# Side-chain swaps in a minibinder against a Pseudomonadota acetyltransferase

Target acetyltransferase: MKTFATLARSCLERDAGRTVAAFTVDASYVSTDAHEGLPLVAFDLLPTRFPPAGHDVLIPLGFRQMNGLRIAKCAQAKAMGYTLASYVSSRAIVWPETAIGENVLIYEQANLQPFVTLGPDVTVRAGVNIGHHSVVGDHCFIASGAVTGGKVTIGARCCIGLGAVIRDGVRIADRCFIGAGAVVVSDTEPDGVYVGNPAKRMVGKISRDVTM

Starting 93-residue minibinder: MKKKDEDDDEEDEEFVAKIFNEITEIIKKYDEDNDPKAEEKLEEKLEELLDKYPDRIEELEENNPEKSQILESLLAQFEEMLDDTHISLVIPR

The predicted pose of the binder on its target:
């Protein structure tokens, strides 16, 4: 069964030549002491077995709770003294002016055009295209095949669905959930859920209702 | 006539929103459950949800393809969530 963690391990080992020493998960999810041939260590015990002085953490969690689980885990790992790693696929296009911060994951065939800015803890899945001069806020998850035009702003803690299209110059407000395949042609309001082509706000729905 | 068509479309929008809300409540419950088998149970519950409305979903597919496509796209997006097992990686320096 392939998972985000399995895929991230494969990318680190096969593309980046990085060793993965262990998997970690909250203690309540630990049912065995091994996962895919590596130790599976409860997160609260991690510093004892894999000290921060010798190890980084990469947190490839998805968009559950509007990215909130990943946000919390990043904060917890840093509070324990860990540095968060990043991953940029050798098969992605990223220009030198785009700084790569903590827990940024950029997968194969992603194309970040020139002058793109990314916040920390941004996941860019395979085949995403982010147009020139666009800005992606902190803690966003951009699903495979999503496409933006140029000069797009994506606010913090957004989830952009599979194959979504965001037109040139659109501003996606903070904490928006953009449905898979949506075509966003107008600015959004914070906390909105937007679906369809052209995308419209789902009546009476707030993105904080998604996956909490 | 136009008002009648808007009422049917609003009912379909409400149904899509109802399914969206039920899915998010199921996921939230299993994220809070702290069960090592939560992912397996989550998948089962999502399947059970869709089985509750087979006639209404079929009616949507036949009578409102735009809303049916929105529903299918949202389901695909939530299915991607099943790949998220809450597991992170430890990398030697």
């Amino acid at each position: 069964m392939k998972t985000f963690a399995t895929l991230a391990r494969s990318c680190l080992e096969r593309d980046a030549g990085r060793t993965v020493a262990a998997f970690t998960v909250d203690a309540s999810y630990v049912s065995t002491d091994a996962h895919e041939g590596l130790p599976l260590v409860a997160f609260d015990l991690l510093p004892t077995r894999f000290p921060p002085a010798g190890h980084d953490v990469l947190i490839p969690l998805g968009f559950r709770q509007m990215n909130g689980l990943r946000i919390a885990k990043c904060a917890q790992a840093k509070a324990m003294g860990y540095t968060l790693a990043s991953y940029v696929s050798s098969r992605a296009i990223v220009w030198p002016e785009t700084a790569i911060g903590e827990n940024v994951l950029i997968y194969e065939q992603a194309n970040l055009q020139p002058f793109v800015t990314l916040g920390p803890d941004v996941t860019v899945r395979a085949g995403v295209n982010i147009g020139h001069h666009s800005v992606v806020g902190d803690h966003c998850f951009i699903a495979s095949g999503a496409v933006t035009g140029g000069k797009v702003t994506i606010g913090a803690r957004c989830c952009i669905g599979l194959g979504a299209v965001i037109r040139d110059g659109v501003r996606i407000a903070d904490r928006c959930f953009i449905g898979a395949g949506a075509v966003v042609v107008s600015d959004t309001e914070p906390d909105g859920v937007y679906v369809g082509n052209p995308a419209k706000r789902m009546v009476g729905k707030i993105s904080r209702d998604v996956t909490m | 006539m136009k008002k009648k068509d808007e009422d049917d479309d609003e009912e379909d929008e409400e149904f899509v929103a109802k399914i969206f809300n039920e899915i998010t409540e199921i996921i939230k419950k299993y994220d809070e459950d702290n069960d090592p088998k939560a992912e397996e149970k989550l998948e089962e519950k999502l399947e059970e949800l869709l089985d509750k409305y087979p006639d209404r979903i079929e009616e949507l597919e036949e009578n409102n393809p735009e809303k049916s496509q929105i529903l299918e796209s949202l389901l695909a997006q939530f299915e991607e969530m099943l790949d998220d097992t809450h597991i992170s990686l430890v990398i030697p320096r």

The site has two main parts. Binder helices 1 and 4 cover a largely nonpolar target surface that includes F177, V193, V195, M202 and V210. The binder's C-terminal strand, residues 88–92, makes backbone hydrogen bonds to target A21, A22, T24, D56 and L58. Between these parts, binder loop 84–87 passes target F4, Y29 and R64.

All structures and binding effects described here are computed, and none has been measured. Each mutant is built on and compared with the template, the best design up to that point.

## Helix 1 and the loop before the strand

The N21D/D84S mutant is predicted to bind less tightly than the template. Binder D21 replaces a hydrogen bond to target K205 with a salt bridge. In the loop, binder D84 lies against target F4, L61, G62 and R64 and hydrogen bonds to the G62 backbone, whereas S84 only grazes this region. Neighbouring binder D83 also loses its hold on target F4. The loosened loop may be responsible, although this pair does not separate the swaps.

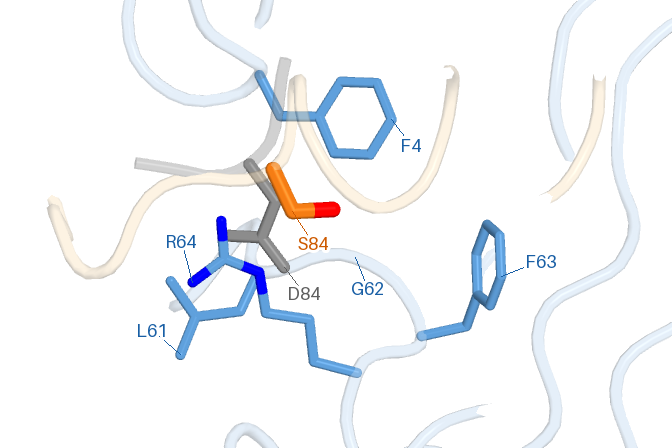
D84S near target F4, L61, G62, F63 and R64, with the old side chain in gray, the new one in orange and target residues in blue. The close-ups each come from a single predicted structure, whose polar contacts are dashed; some don't hold up in repeat predictions, and the text doesn't count them.

Introducing D84S alone decreases the predicted affinity. Serine keeps the hydrogen bond to target G62 and adds one from its backbone to R64, but no longer rests against L61 or G62. Aspartate probably suits this spot because it fills more space and places a negative charge near the arginine.

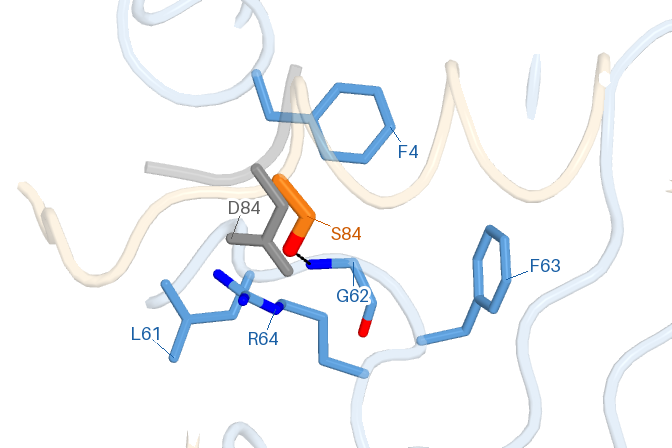
D84S beside target F4, L61, G62, F63 and R64.

The F20Q/I87P mutant is classed by the prediction as strongly affinity-reducing. Binder F20 covers target F177, V193, M202 and V210, while the polar Q20 reaches only M202 and K205. In the loop, P87 retains target A5, F23 and V25 but loses H35, and proline restricts the backbone just before the strand. Both swaps give up hydrophobic side-chain surface, and either could account for much of the loss.

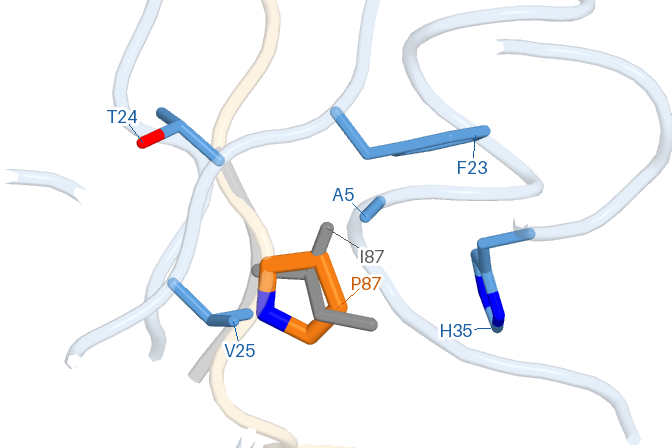
I87P among target A5, F23, T24, V25 and H35.

A17V renders the modelled binder less sticky toward the target. Binder A17 touches target M202, but the larger valine makes no lasting target contact. Its branched side chain is less favorable in a helix than alanine, which may contribute.

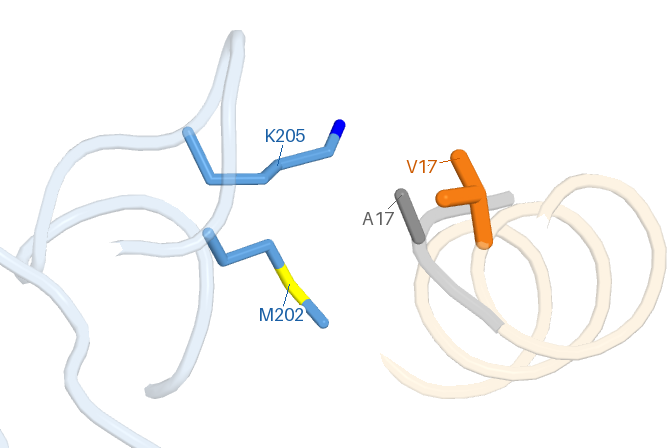
A17V with target M202 and K205.

## The strand and its flanking contacts

If S88F is made, binding is expected to be poorer. Binder S88 bonds backbone to backbone with target T24 and touches I59. Phenylalanine keeps both interactions and adds contact with target T24, F43, V57 and K73. These gains do not explain the outcome, though the ring may be too bulky to sit comfortably here.

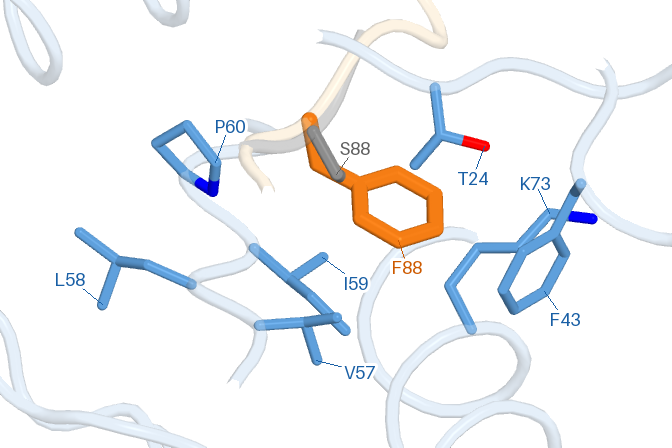
S88F with target T24, F43, V57, I59 and K73.

The T24S/D84S mutant is predicted to bind far less tightly than the template. Binder S24 still touches target V210, though without threonine's methyl group. Binder S84 keeps target F4 and the hydrogen bond to G62 but loses its other contacts, including R64. The drop exceeds that for D84S alone, suggesting that trimming position 24 adds a cost.

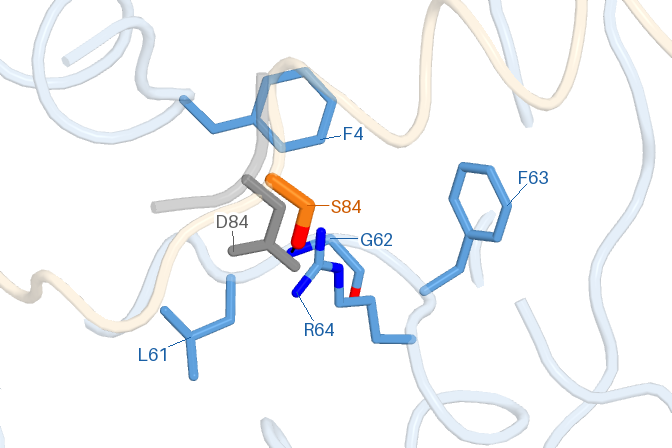
D84S alongside target F4, L61, G62, F63 and R64.

Introducing R93H lowers the computed affinity. The binder's terminal arginine forms a salt bridge with target D56. Histidine makes a hydrogen bond there instead, keeps the backbone bond to G54 and gains contacts with A53 and H55. Because histidine is mostly uncharged, the likely cost is the lost charge pairing.

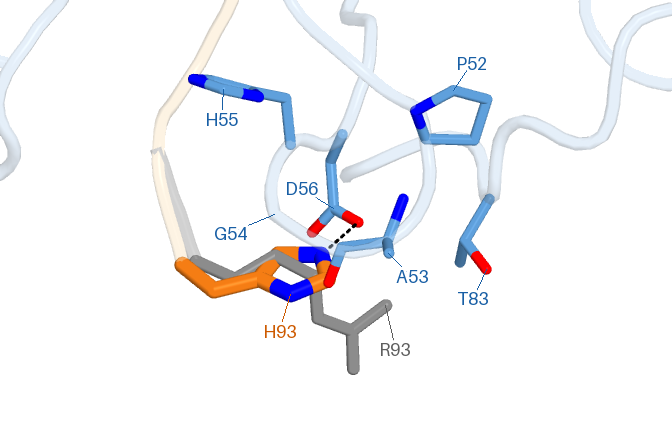
R93H with target A53, G54, H55 and D56.

## The two helical faces

The E80I mutant is classed as affinity-neutral in the prediction, and the template is retained. Binder E80, in helix 4, lies against target F4 and L162, and isoleucine adds F63. A nonpolar side chain suits these neighbours, but binder Q77 loses its hydrogen bond to the target I178 backbone, so gains and losses may cancel.

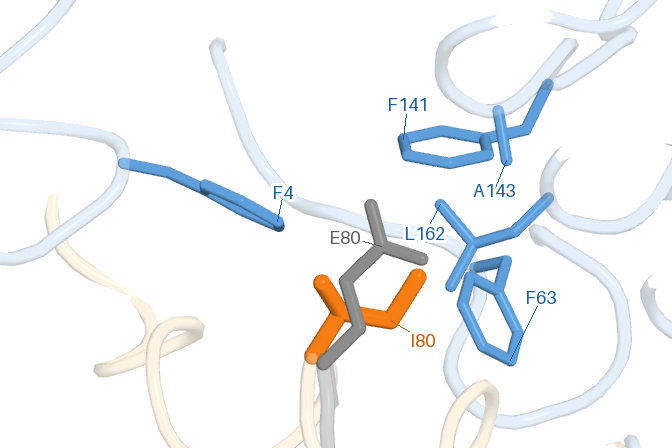
E80I near target F4, F63 and L162.

Together, A17Y and K29Y make the modelled binder less sticky. Binder Y17 keeps target M202, reaches V203 and hydrogen bonds to its backbone. Binder position 29 has no lasting target contact as either residue. Meanwhile, binder F20 loses target V193 and binder I70 loses target G196. The tyrosine at 17 may shift the helices slightly, but an indirect effect of K29Y cannot be excluded.

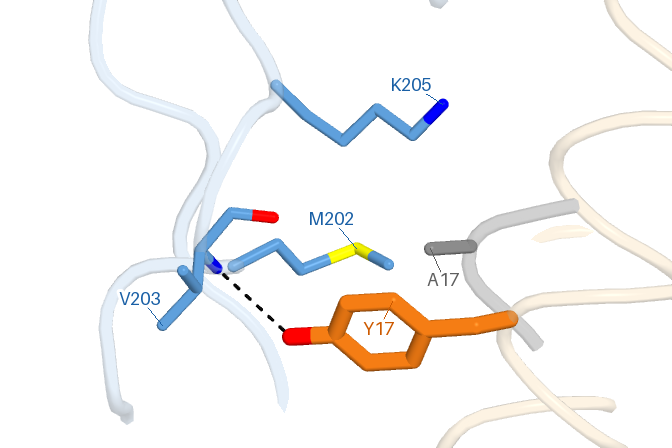
A17Y with target M202, V203 and K205.

## Strand position 91 and the helices

If L42V and I91L are both made, predicted binding is poorer. Binder L42, in helix 2, only brushes target R64, and valine loses even that contact. The salt bridge from nearby binder E39 to R64 also disappears. On the strand, L91 preserves isoleucine's contact with target L12 and backbone bond to D56, and adds R18. Shortening residue 42 might disturb the binder's own packing, but the contacts do not settle the cause.

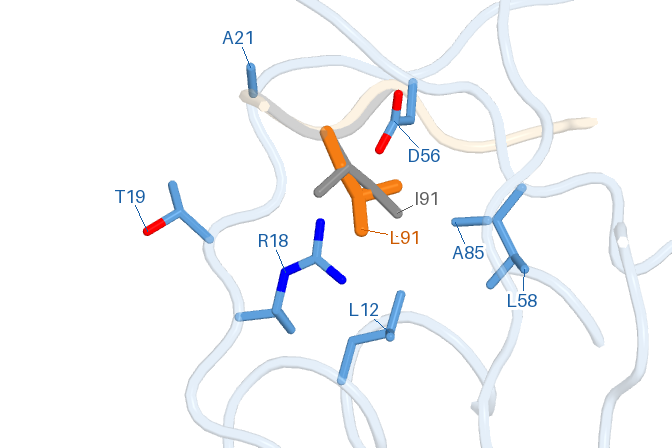
I91L with target L12, R18, D56 and L58.

The T24N/I91L mutant is predicted to bind more tightly and becomes the template. Binder N24 keeps threonine's contact with target V210 and adds hydrogen bonds to T211 and the M212 backbone. An amide can both donate and accept such bonds, which suits the target's C-terminal tail. Binder F20 and I27 now also meet M212, and L91 again reaches target R18. Since I91L appears in both a weaker and a stronger prediction, N24 is the likelier source of the gain, but neither swap is tested alone. Both are carried forward.

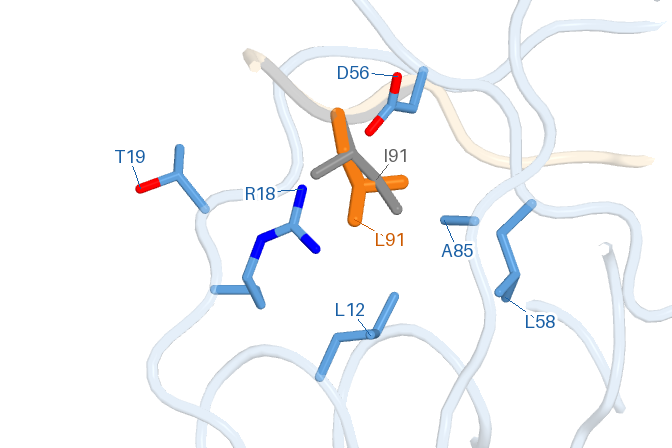
I91L beside target L12, R18, T19 and D56.

## Charged and polar positions around the site

Introducing H86R increases the predicted affinity, and this swap joins T24N and I91L in the template. Binder H86 rests against target Y29 and hydrogen bonds to both Y29 and R64. Arginine keeps the Y29 interactions, loses the bond to R64 and brings a like charge close to it. An arginine can stack well on a tyrosine ring, but the contacts alone do not explain the improvement.

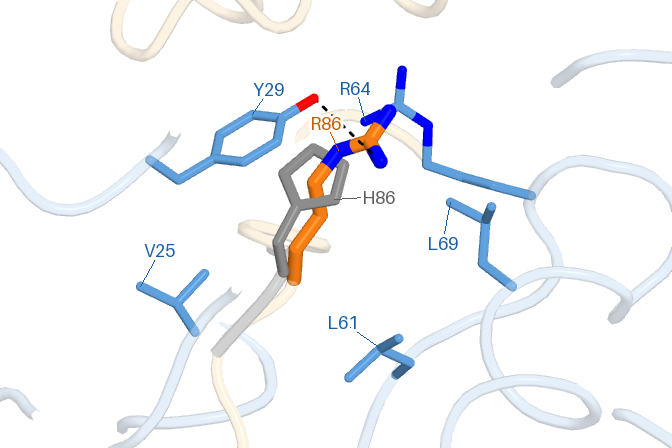
H86R with target V25, Y29, R64 and L69.

The E80W/R93Y mutant is computed to be affinity-reducing. In this template, binder E80 touches target F63 and L162, and tryptophan extends to F4, R125, F141 and A143. Binder Q77, however, loses its close fit against target G179 and A180. Binder Y93 lies along target residues 53–56 but cannot form the salt bridge to D56. This loss echoes R93H, although crowding by tryptophan may also contribute.

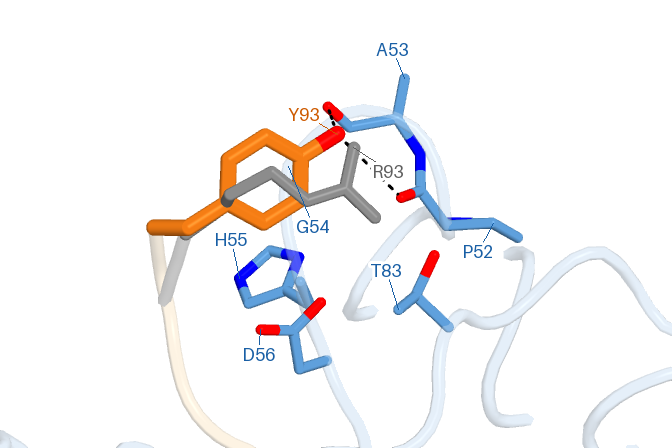
R93Y with target P52, A53, G54, H55 and D56.

E10K and D35K together leave the modelled binder no more or less sticky, and neither is adopted. Binder position 10 has no lasting target contact before or after, and position 35 only skims target Y29 with either charge. Adjacent binder N34 loses its interactions with Y29 without an evident penalty. Both reversals are probably too peripheral to matter much.

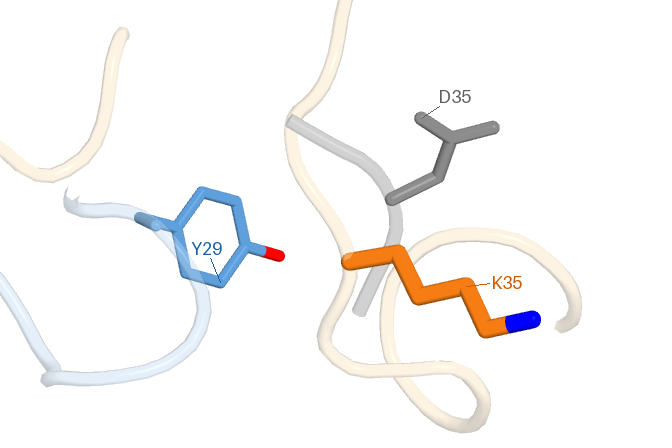
D35K near target Y29.

If N21D is made alone, binding is expected to be comparable, so the template stays. Binder N21 here simply touches target K205, and aspartate converts this into a salt bridge, while binder F20 gains K205 and loses F177. A surface charge pair often yields little because both partners give up water. The result fits D84S driving the loss in the N21D/D84S mutant, although the templates differ.

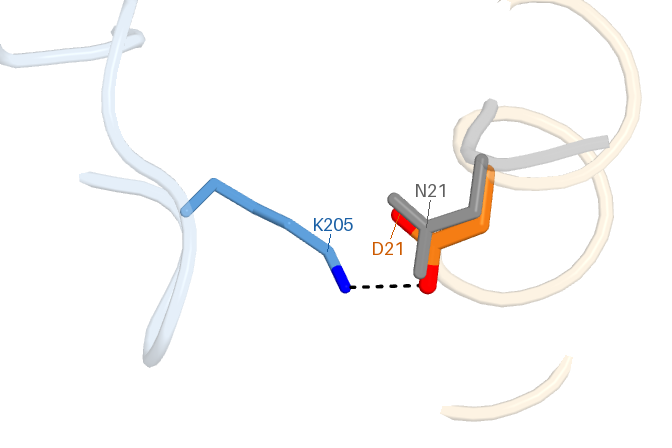
N21D with target K205.

## The complete interface

The best design carries T24N, H86R and I91L. Its modelled interface is confident, and it is predicted to bind more tightly than the starting design.

Final minibinder: MKKKDEDDDEEDEEFVAKIFNEINEIIKKYDEDNDPKAEEKLEEKLEELLDKYPDRIEELEENNPEKSQILESLLAQFEEMLDDTRISLVLPR

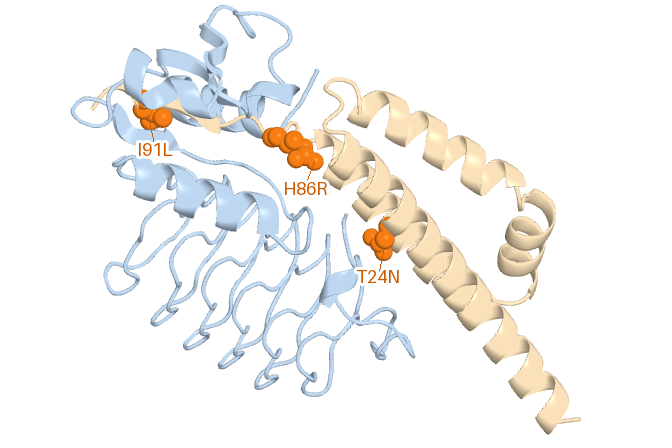
The whole final complex, with the target in pale blue, the binder in pale orange and side chains that differ from the start as orange spheres.

The predictions favor a binder whose strand pairs with the target backbone, with a small serine at 88, aliphatic side chains at 89–91 and arginine at 93 for target D56. In the loop, they favor aspartate at 84 near target G62 and R64, and arginine at 86 against target Y29. On the helices, the best model has alanine at 17, phenylalanine at 20 over the hydrophobic patch, and glutamine at 77 bonded to the backbone of target I178 and A180. Asparagine at 24, reaching target T211 and M212, is favored together with leucine at 91.

Binder positions 10, 21 and 35 tolerate the charge changes tried, and 80 accepts isoleucine. The predictions argue against serine at 84, especially with serine at 24, and against valine at 17, phenylalanine at 88 or removing the charge at 93. The F20Q/I87P combination is strongly disfavored. Every mutant that introduces a large aromatic side chain has weaker predicted binding despite new contacts, so added bulk alone is a poor guide on this target.